# Nanobody substitutions at the surface of a sponge PDZ domain

The target is a PDZ domain-containing protein from Amphimedon queenslandica: MECSTVIAASTLELVQIIVGLSPGQGLGLSIVGRRGSPTGDVPIYVKRILPESVLQKDSKIKTGDELVVVNDLIIHNVTKDYATEALTNVQGTVRLLLIQDL

The starting binder is a nanobody (VHH): EVQLLESGGGEVQPGGSLRLSCAASGFTESRYVTSWYRQAPGKQREWVSTILTYGITYYAESVKGRFTISRDNAKNTLYLQMSSLRAEDTAVYYCAKLAYRDFGRFTDESAYGYWGQGTLVTVKP

The site combines strand and loop residues. The binder's CDR2 meets target Leu14, Ile74, Arg95, Leu97 and Ile99, while CDR3 runs along target Asp72 to Ile74 and reaches Thr39, Val78 and Tyr82. Numbering is sequential along each chain, not by an antibody scheme.

All complexes are modelled, so structures and outcomes alike are predictions rather than measurements. Each mutant derives from, and is compared with, the best binder so far, called the incumbent.

## Tyr32Leu/Phe103Leu/Phe106Arg

Binder Tyr32 has no stable contact, Phe103 touches target Thr39, Val78 and Tyr82, and Phe106 lies against target Asp72 and Ile74. The mutant ranks far worse. No reliable pose emerges, and the three effects cannot be separated.

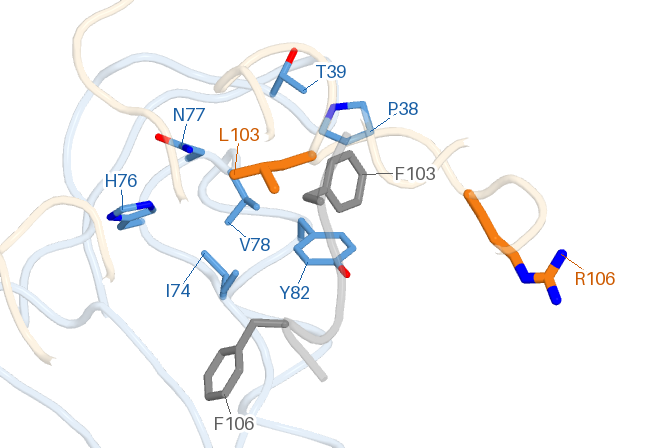
Phe106Arg and Phe103Leu are overlaid on the incumbent's pose near target Ile74, Val78 and Tyr82, with old side chains gray, new ones orange and target residues blue. Only one of the repeated predictions is pictured each time, with dashes for its possible hydrogen bonds; the text counts only contacts that most of the models share.

## Phe103Ala

This substitution removes the CDR3 ring that meets target Thr39, Val78 and Tyr82. It is predicted to be tolerated, ranking about level with the incumbent, which stays. The pose shifts and alanine only grazes target Ile74 and Val78, suggesting that the ring is dispensable.

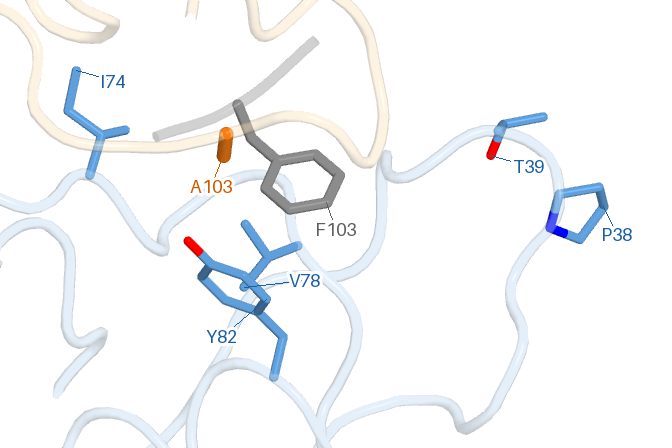
Phe103Ala is shown with target Thr39, Val78 and Tyr82.

## Tyr100Glu/Arg105Phe

In CDR3, Tyr100 has no persistent partner, while Arg105 touches target Leu73 and forms a salt bridge with Asp72. The mutant is far less likely to bind, by the model. Its placement is uncertain. Losing the charge pair may matter, although the added glutamate could also contribute.

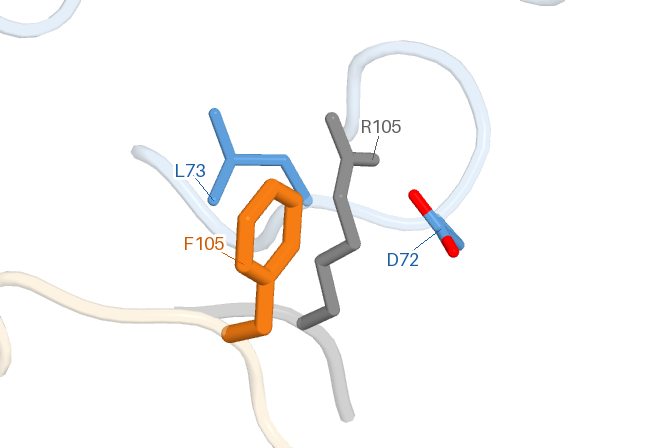
Arg105Phe is shown with target Asp72 and Leu73.

## Phe106Glu

Binder Phe106 rests against target Asp72 and Ile74, sharing a backbone hydrogen bond with Asp72. Glutamate is predicted to be severely damaging. The model finds no convincing complex, plausibly because a nonpolar ring gives way to a negative charge beside an aspartate.

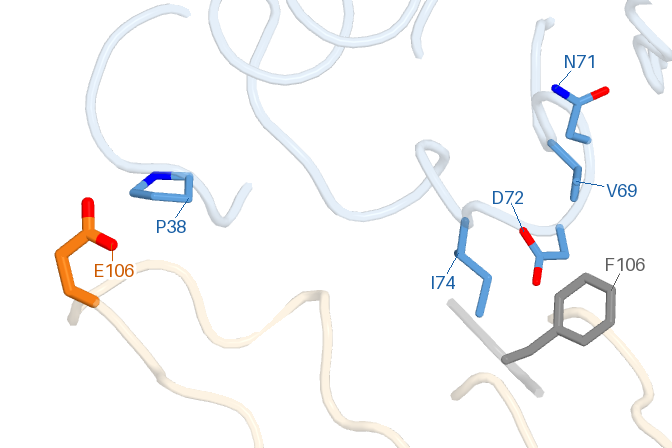
Phe106Glu is overlaid on the incumbent's pose near target Val69, Asp72 and Ile74.

## Gly104Tyr

Gly104 in CDR3 hydrogen-bonds to target Ile74, backbone to backbone. The mutant ranks far worse and has no dependable pose. Such close backbone pairing probably leaves little room for a ring, or requires glycine's conformational freedom.

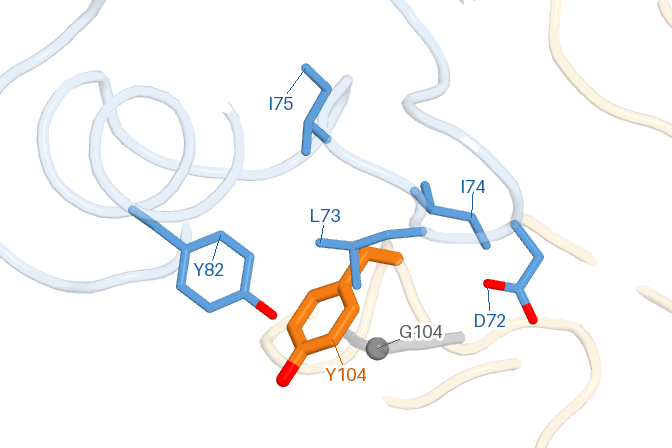
Gly104Tyr is overlaid on the incumbent's pose near target Leu73, Ile74 and Tyr82.

## Tyr58Glu

Tyr58 in CDR2 leans on target Arg95. With glutamate, the modelled interface improves greatly, and this mutant becomes the incumbent. Glu58 forms a salt bridge with that arginine, so charge complementarity is the likely cause. Elsewhere, binder Thr53 and Tyr54 gain hydrogen bonds to target His76 and Glu66 respectively, and binder Arg101 pairs with target Asp41.

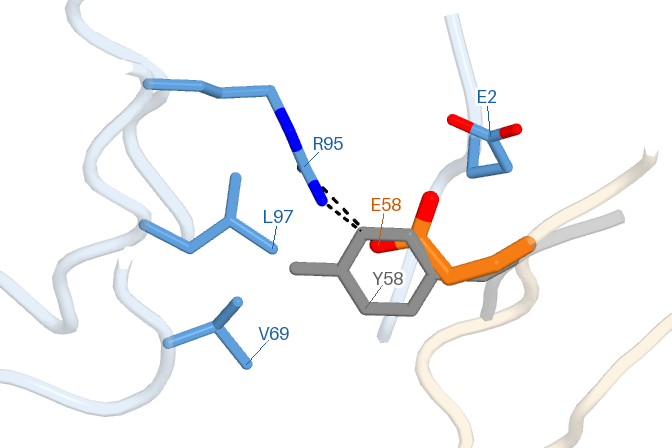
Tyr58Glu is shown with target Arg95 and Leu97.

## Thr53Tyr/Asp102Thr

Thr53 in CDR2 and Asp102 in CDR3 both hydrogen-bond to target His76. The mutant is predicted to bind worse. In a shifted pose, Tyr53 keeps that bond and reaches target Val68, but Thr102 makes no lasting contact. Binder Arg31 gains a salt bridge to target Glu66, while Arg101 loses its bridge to target Asp41. The CDR3 losses may outweigh the gains.

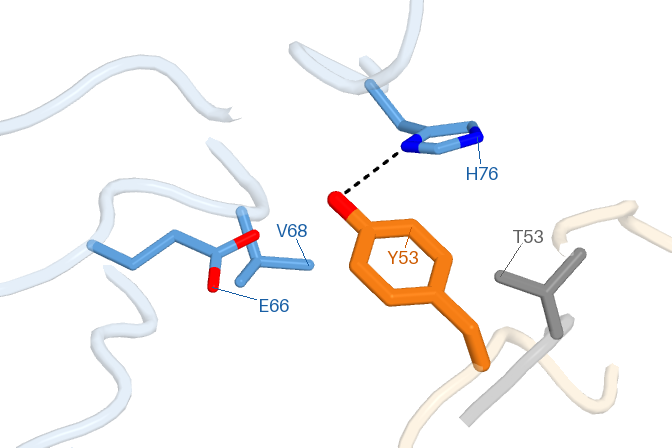
Thr53Tyr is shown with target Glu66, Val68 and His76.

## Thr53Tyr/Phe103Arg

Binder Thr53 bonds to target His76, and Phe103 touches target Val78 and Tyr82. The pair is predicted to be advantageous and is carried forward. As the pose shifts, Tyr53 contacts target Val68 and His76 and bonds to the Ile75 backbone. Arg103 retains the ring's partners and bonds to the target Asn77 backbone. These additions may offset the lost contacts of binder Arg101 and Asp102, though neither substitution is tested alone.

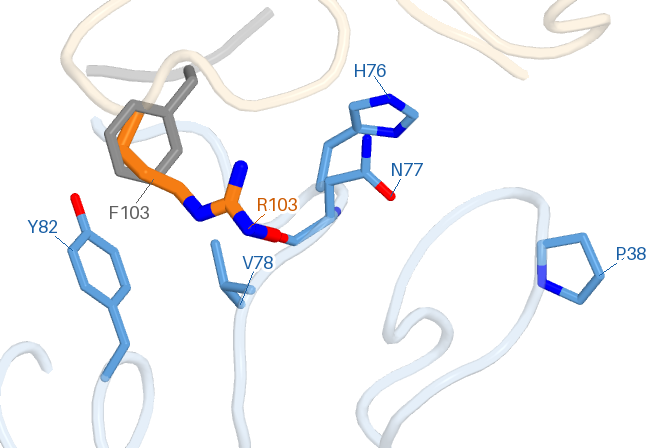
Phe103Arg is shown with target Asn77, Val78 and Tyr82.

## Glu29Ile/Asp102Gln/Arg103Gly

Binder Glu29, in CDR1, and Asp102 lack stable contacts in the incumbent, whereas Arg103 meets target Asn77, Val78 and Tyr82. The mutant ranks better and becomes the incumbent.

The pose moves again. Ile29 stays unengaged and Gly103 only brushes the surface, but Gln102 hydrogen-bonds to target Asp41 and the Asn77 backbone. Binder Arg101 also regains its salt bridge. A neutral amide plausibly suits the neighbourhood of target Asp41 better than another acid, but the gain belongs to the three substitutions together.

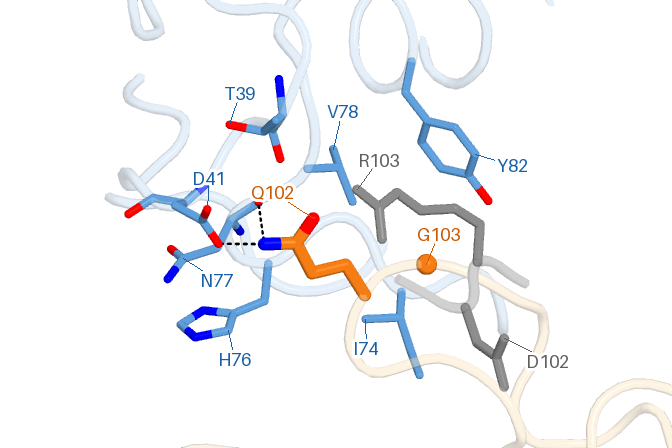
Arg103Gly and Asp102Gln are shown with target Asp41, Asn77 and Tyr82.

## Tyr54Asn

Tyr54 in CDR2 hydrogen-bonds to target Glu66 and lies across Val68, His76 and Ile99. The modelled interface deteriorates with asparagine. The bond disappears and the remaining contacts are faint, suggesting that the side chain is too short.

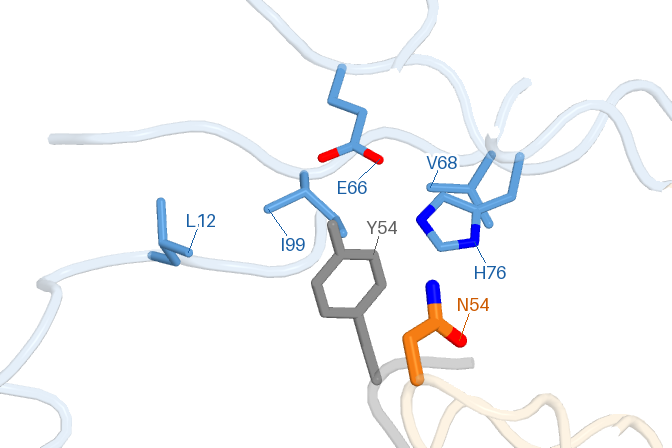
Tyr54Asn is shown with target Glu66, Val68, His76 and Ile99.

## Tyr54Trp

A larger aromatic replaces the same tyrosine beside target Glu66. The mutant is predicted to bind far worse. Tryptophan contacts target Leu14, Val68, His76 and Ile99 but loses the Glu66 bond. Binder Tyr53 and Phe106 also leave target Ile74 and Val69 respectively, so the bulk may disturb the wider fit.

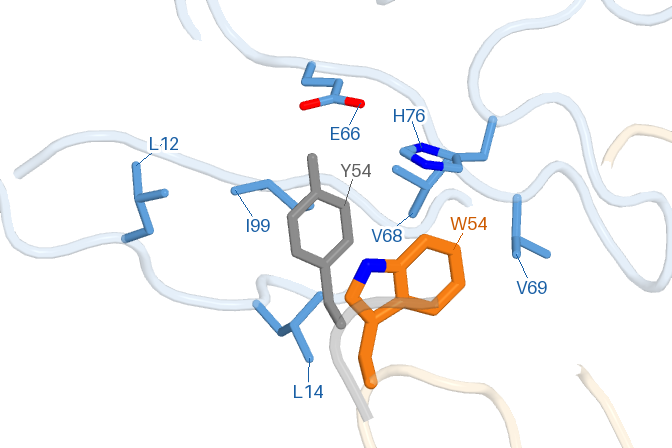
Tyr54Trp is shown with target Leu14, Glu66, Val68 and Ile99.

## Leu52Gln

Leu52 in CDR2 sits against target Ile74. The mutant ranks worse. Glutamine skims target Val68, Val69, Ile74 and Leu97, and binder Phe106 loses target Val69. A polar amide is probably a poor match for this hydrophobic patch.

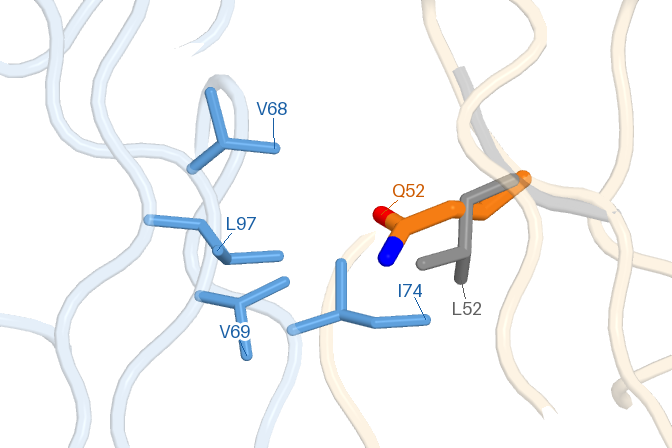
Leu52Gln is shown with target Val68, Val69, Ile74 and Leu97.

## Leu52Asn

A shorter amide replaces the leucine next to target Ile74. It is predicted to be highly damaging. Asn52 holds no steady contact, and binder Tyr53, Gln102 and Phe106 each lose an interaction. Reduced reach likely compounds the polarity mismatch.

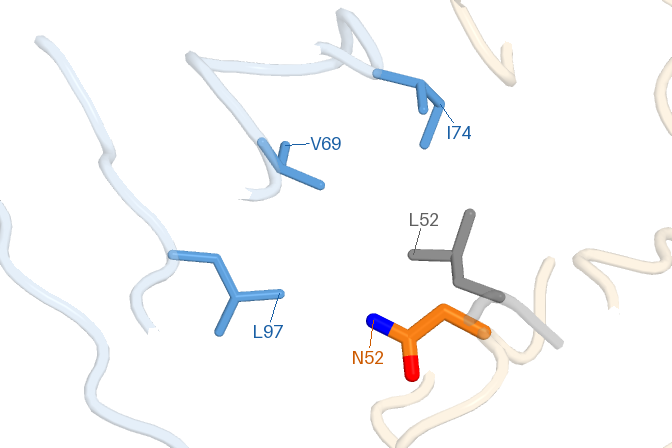
Leu52Asn is shown with target Val69, Ile74 and Leu97.

## Tyr54Asn/Gln102Asp/Phe106His

Binder Tyr54 bonds to target Glu66, Gln102 bonds to target Asp41 and Asn77, and Phe106 covers target Val69, Asp72 and Ile74. The mutant ranks far worse and cannot be placed reliably. Tyr54Asn is unfavourable alone, and an acid near target Asp41 or a more polar ring at binder position 106 may add to the cost.

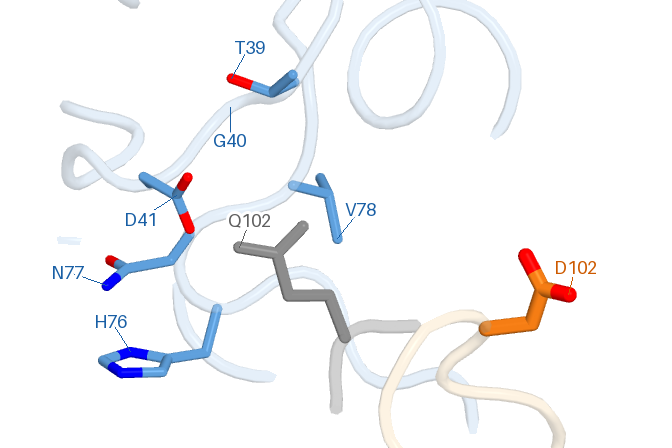
Gln102Asp is overlaid on the incumbent's pose near target Asp41 and Asn77.

## Glu58Trp

Binder Glu58 forms the salt bridge with target Arg95. With tryptophan, the nanobody is much less likely to bind, by the model. The ring touches target Arg95 and Leu97 but, like the original tyrosine, apparently cannot match the charge pair.

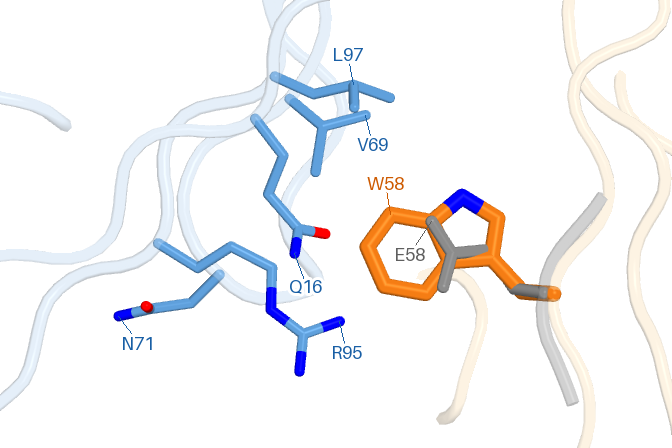
Glu58Trp is shown with target Arg95 and Leu97.

## Tyr54Val

Valine replaces the tyrosine spanning target Glu66, Val68, His76 and Ile99. The mutant is predicted to bind worse. Of those partners only His76 remains, suggesting that hydrophobicity cannot replace tyrosine's reach and hydroxyl.

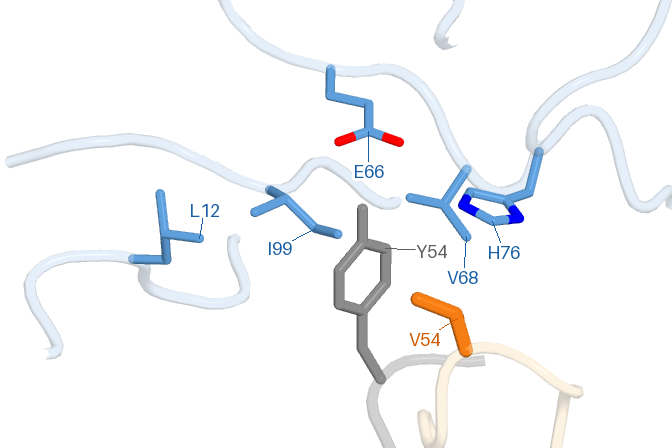
Tyr54Val is shown with target Glu66, Val68, His76 and Ile99.

## Tyr53Phe/Arg105Tyr/Phe106Arg

Binder Tyr53 touches target Ile74 and His76, Arg105 pairs with target Asp72, and Phe106 covers target Val69, Asp72 and Ile74. The modelled interface deteriorates sharply.

In a shifted pose, both new rings find contacts and Arg106 takes over the salt bridge to target Asp72. However, it loses the backbone bond there and sits near the like charge of target Arg95, while binder Arg101 and Gln102 release target Asp41. Repulsion and lost bonds are plausible causes, with no single substitution isolated.

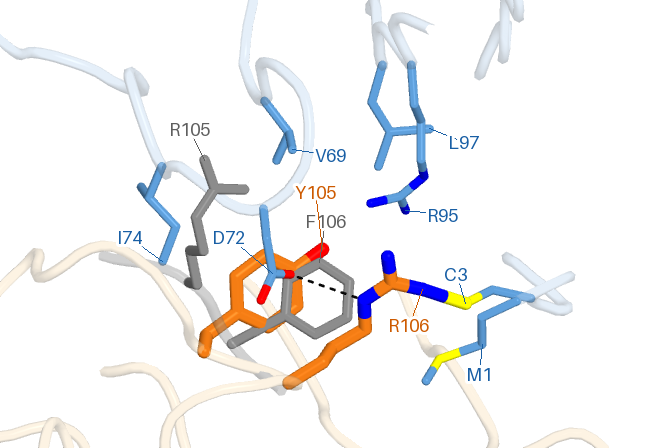
Phe106Arg and Arg105Tyr are shown near target Asp72, Ile74 and Arg95, with the incumbent overlaid on the mutant's pose.

## The final design and the target's preferences

The best design carries Glu29Ile/Thr53Tyr/Tyr58Glu/Asp102Gln/Phe103Gly. It ranks far better than the start, and its interface is predicted with confidence.

Its sequence is: EVQLLESGGGEVQPGGSLRLSCAASGFTISRYVTSWYRQAPGKQREWVSTILYYGITEYAESVKGRFTISRDNAKNTLYLQMSSLRAEDTAVYYCAKLAYRQGGRFTDESAYGYWGQGTLVTVKP

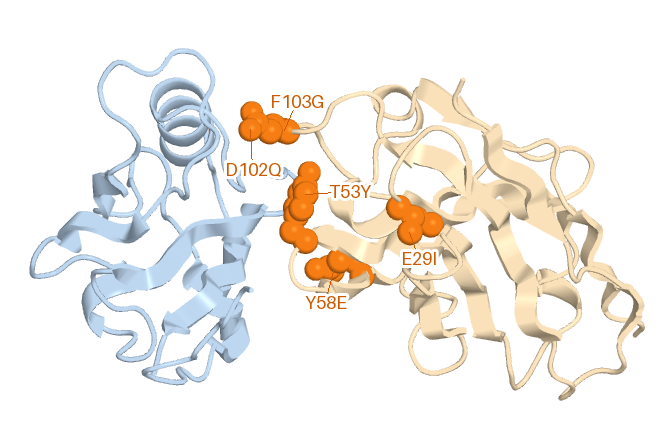
The final complex shows the target in pale blue, the binder in pale orange and the side chains that differ from the start as orange spheres.

The predictions favor a CDR3 whose Gly104 and Phe106 pair with the backbone of target Ile74 and Asp72, with nonpolar cover for Ile74 from binder Val33, Leu52 and Phe106. At binder position 54 they favor tyrosine, which both spans a largely nonpolar patch and bonds to target Glu66.

Around this core they favor complementary charges, with binder Glu58, Arg101 and Arg105 facing target Arg95, Asp41 and Asp72 respectively. Only the first of these pairs is tested in isolation. Binder Tyr53 and Gln102 add contacts but are supported only in combinations, and position 103 needs no large side chain.

The predictions argue against polar amides at binder position 52, smaller residues or tryptophan at 54, aromatics at 58, a bulky ring at 104 and charge at 106, most clearly a negative one.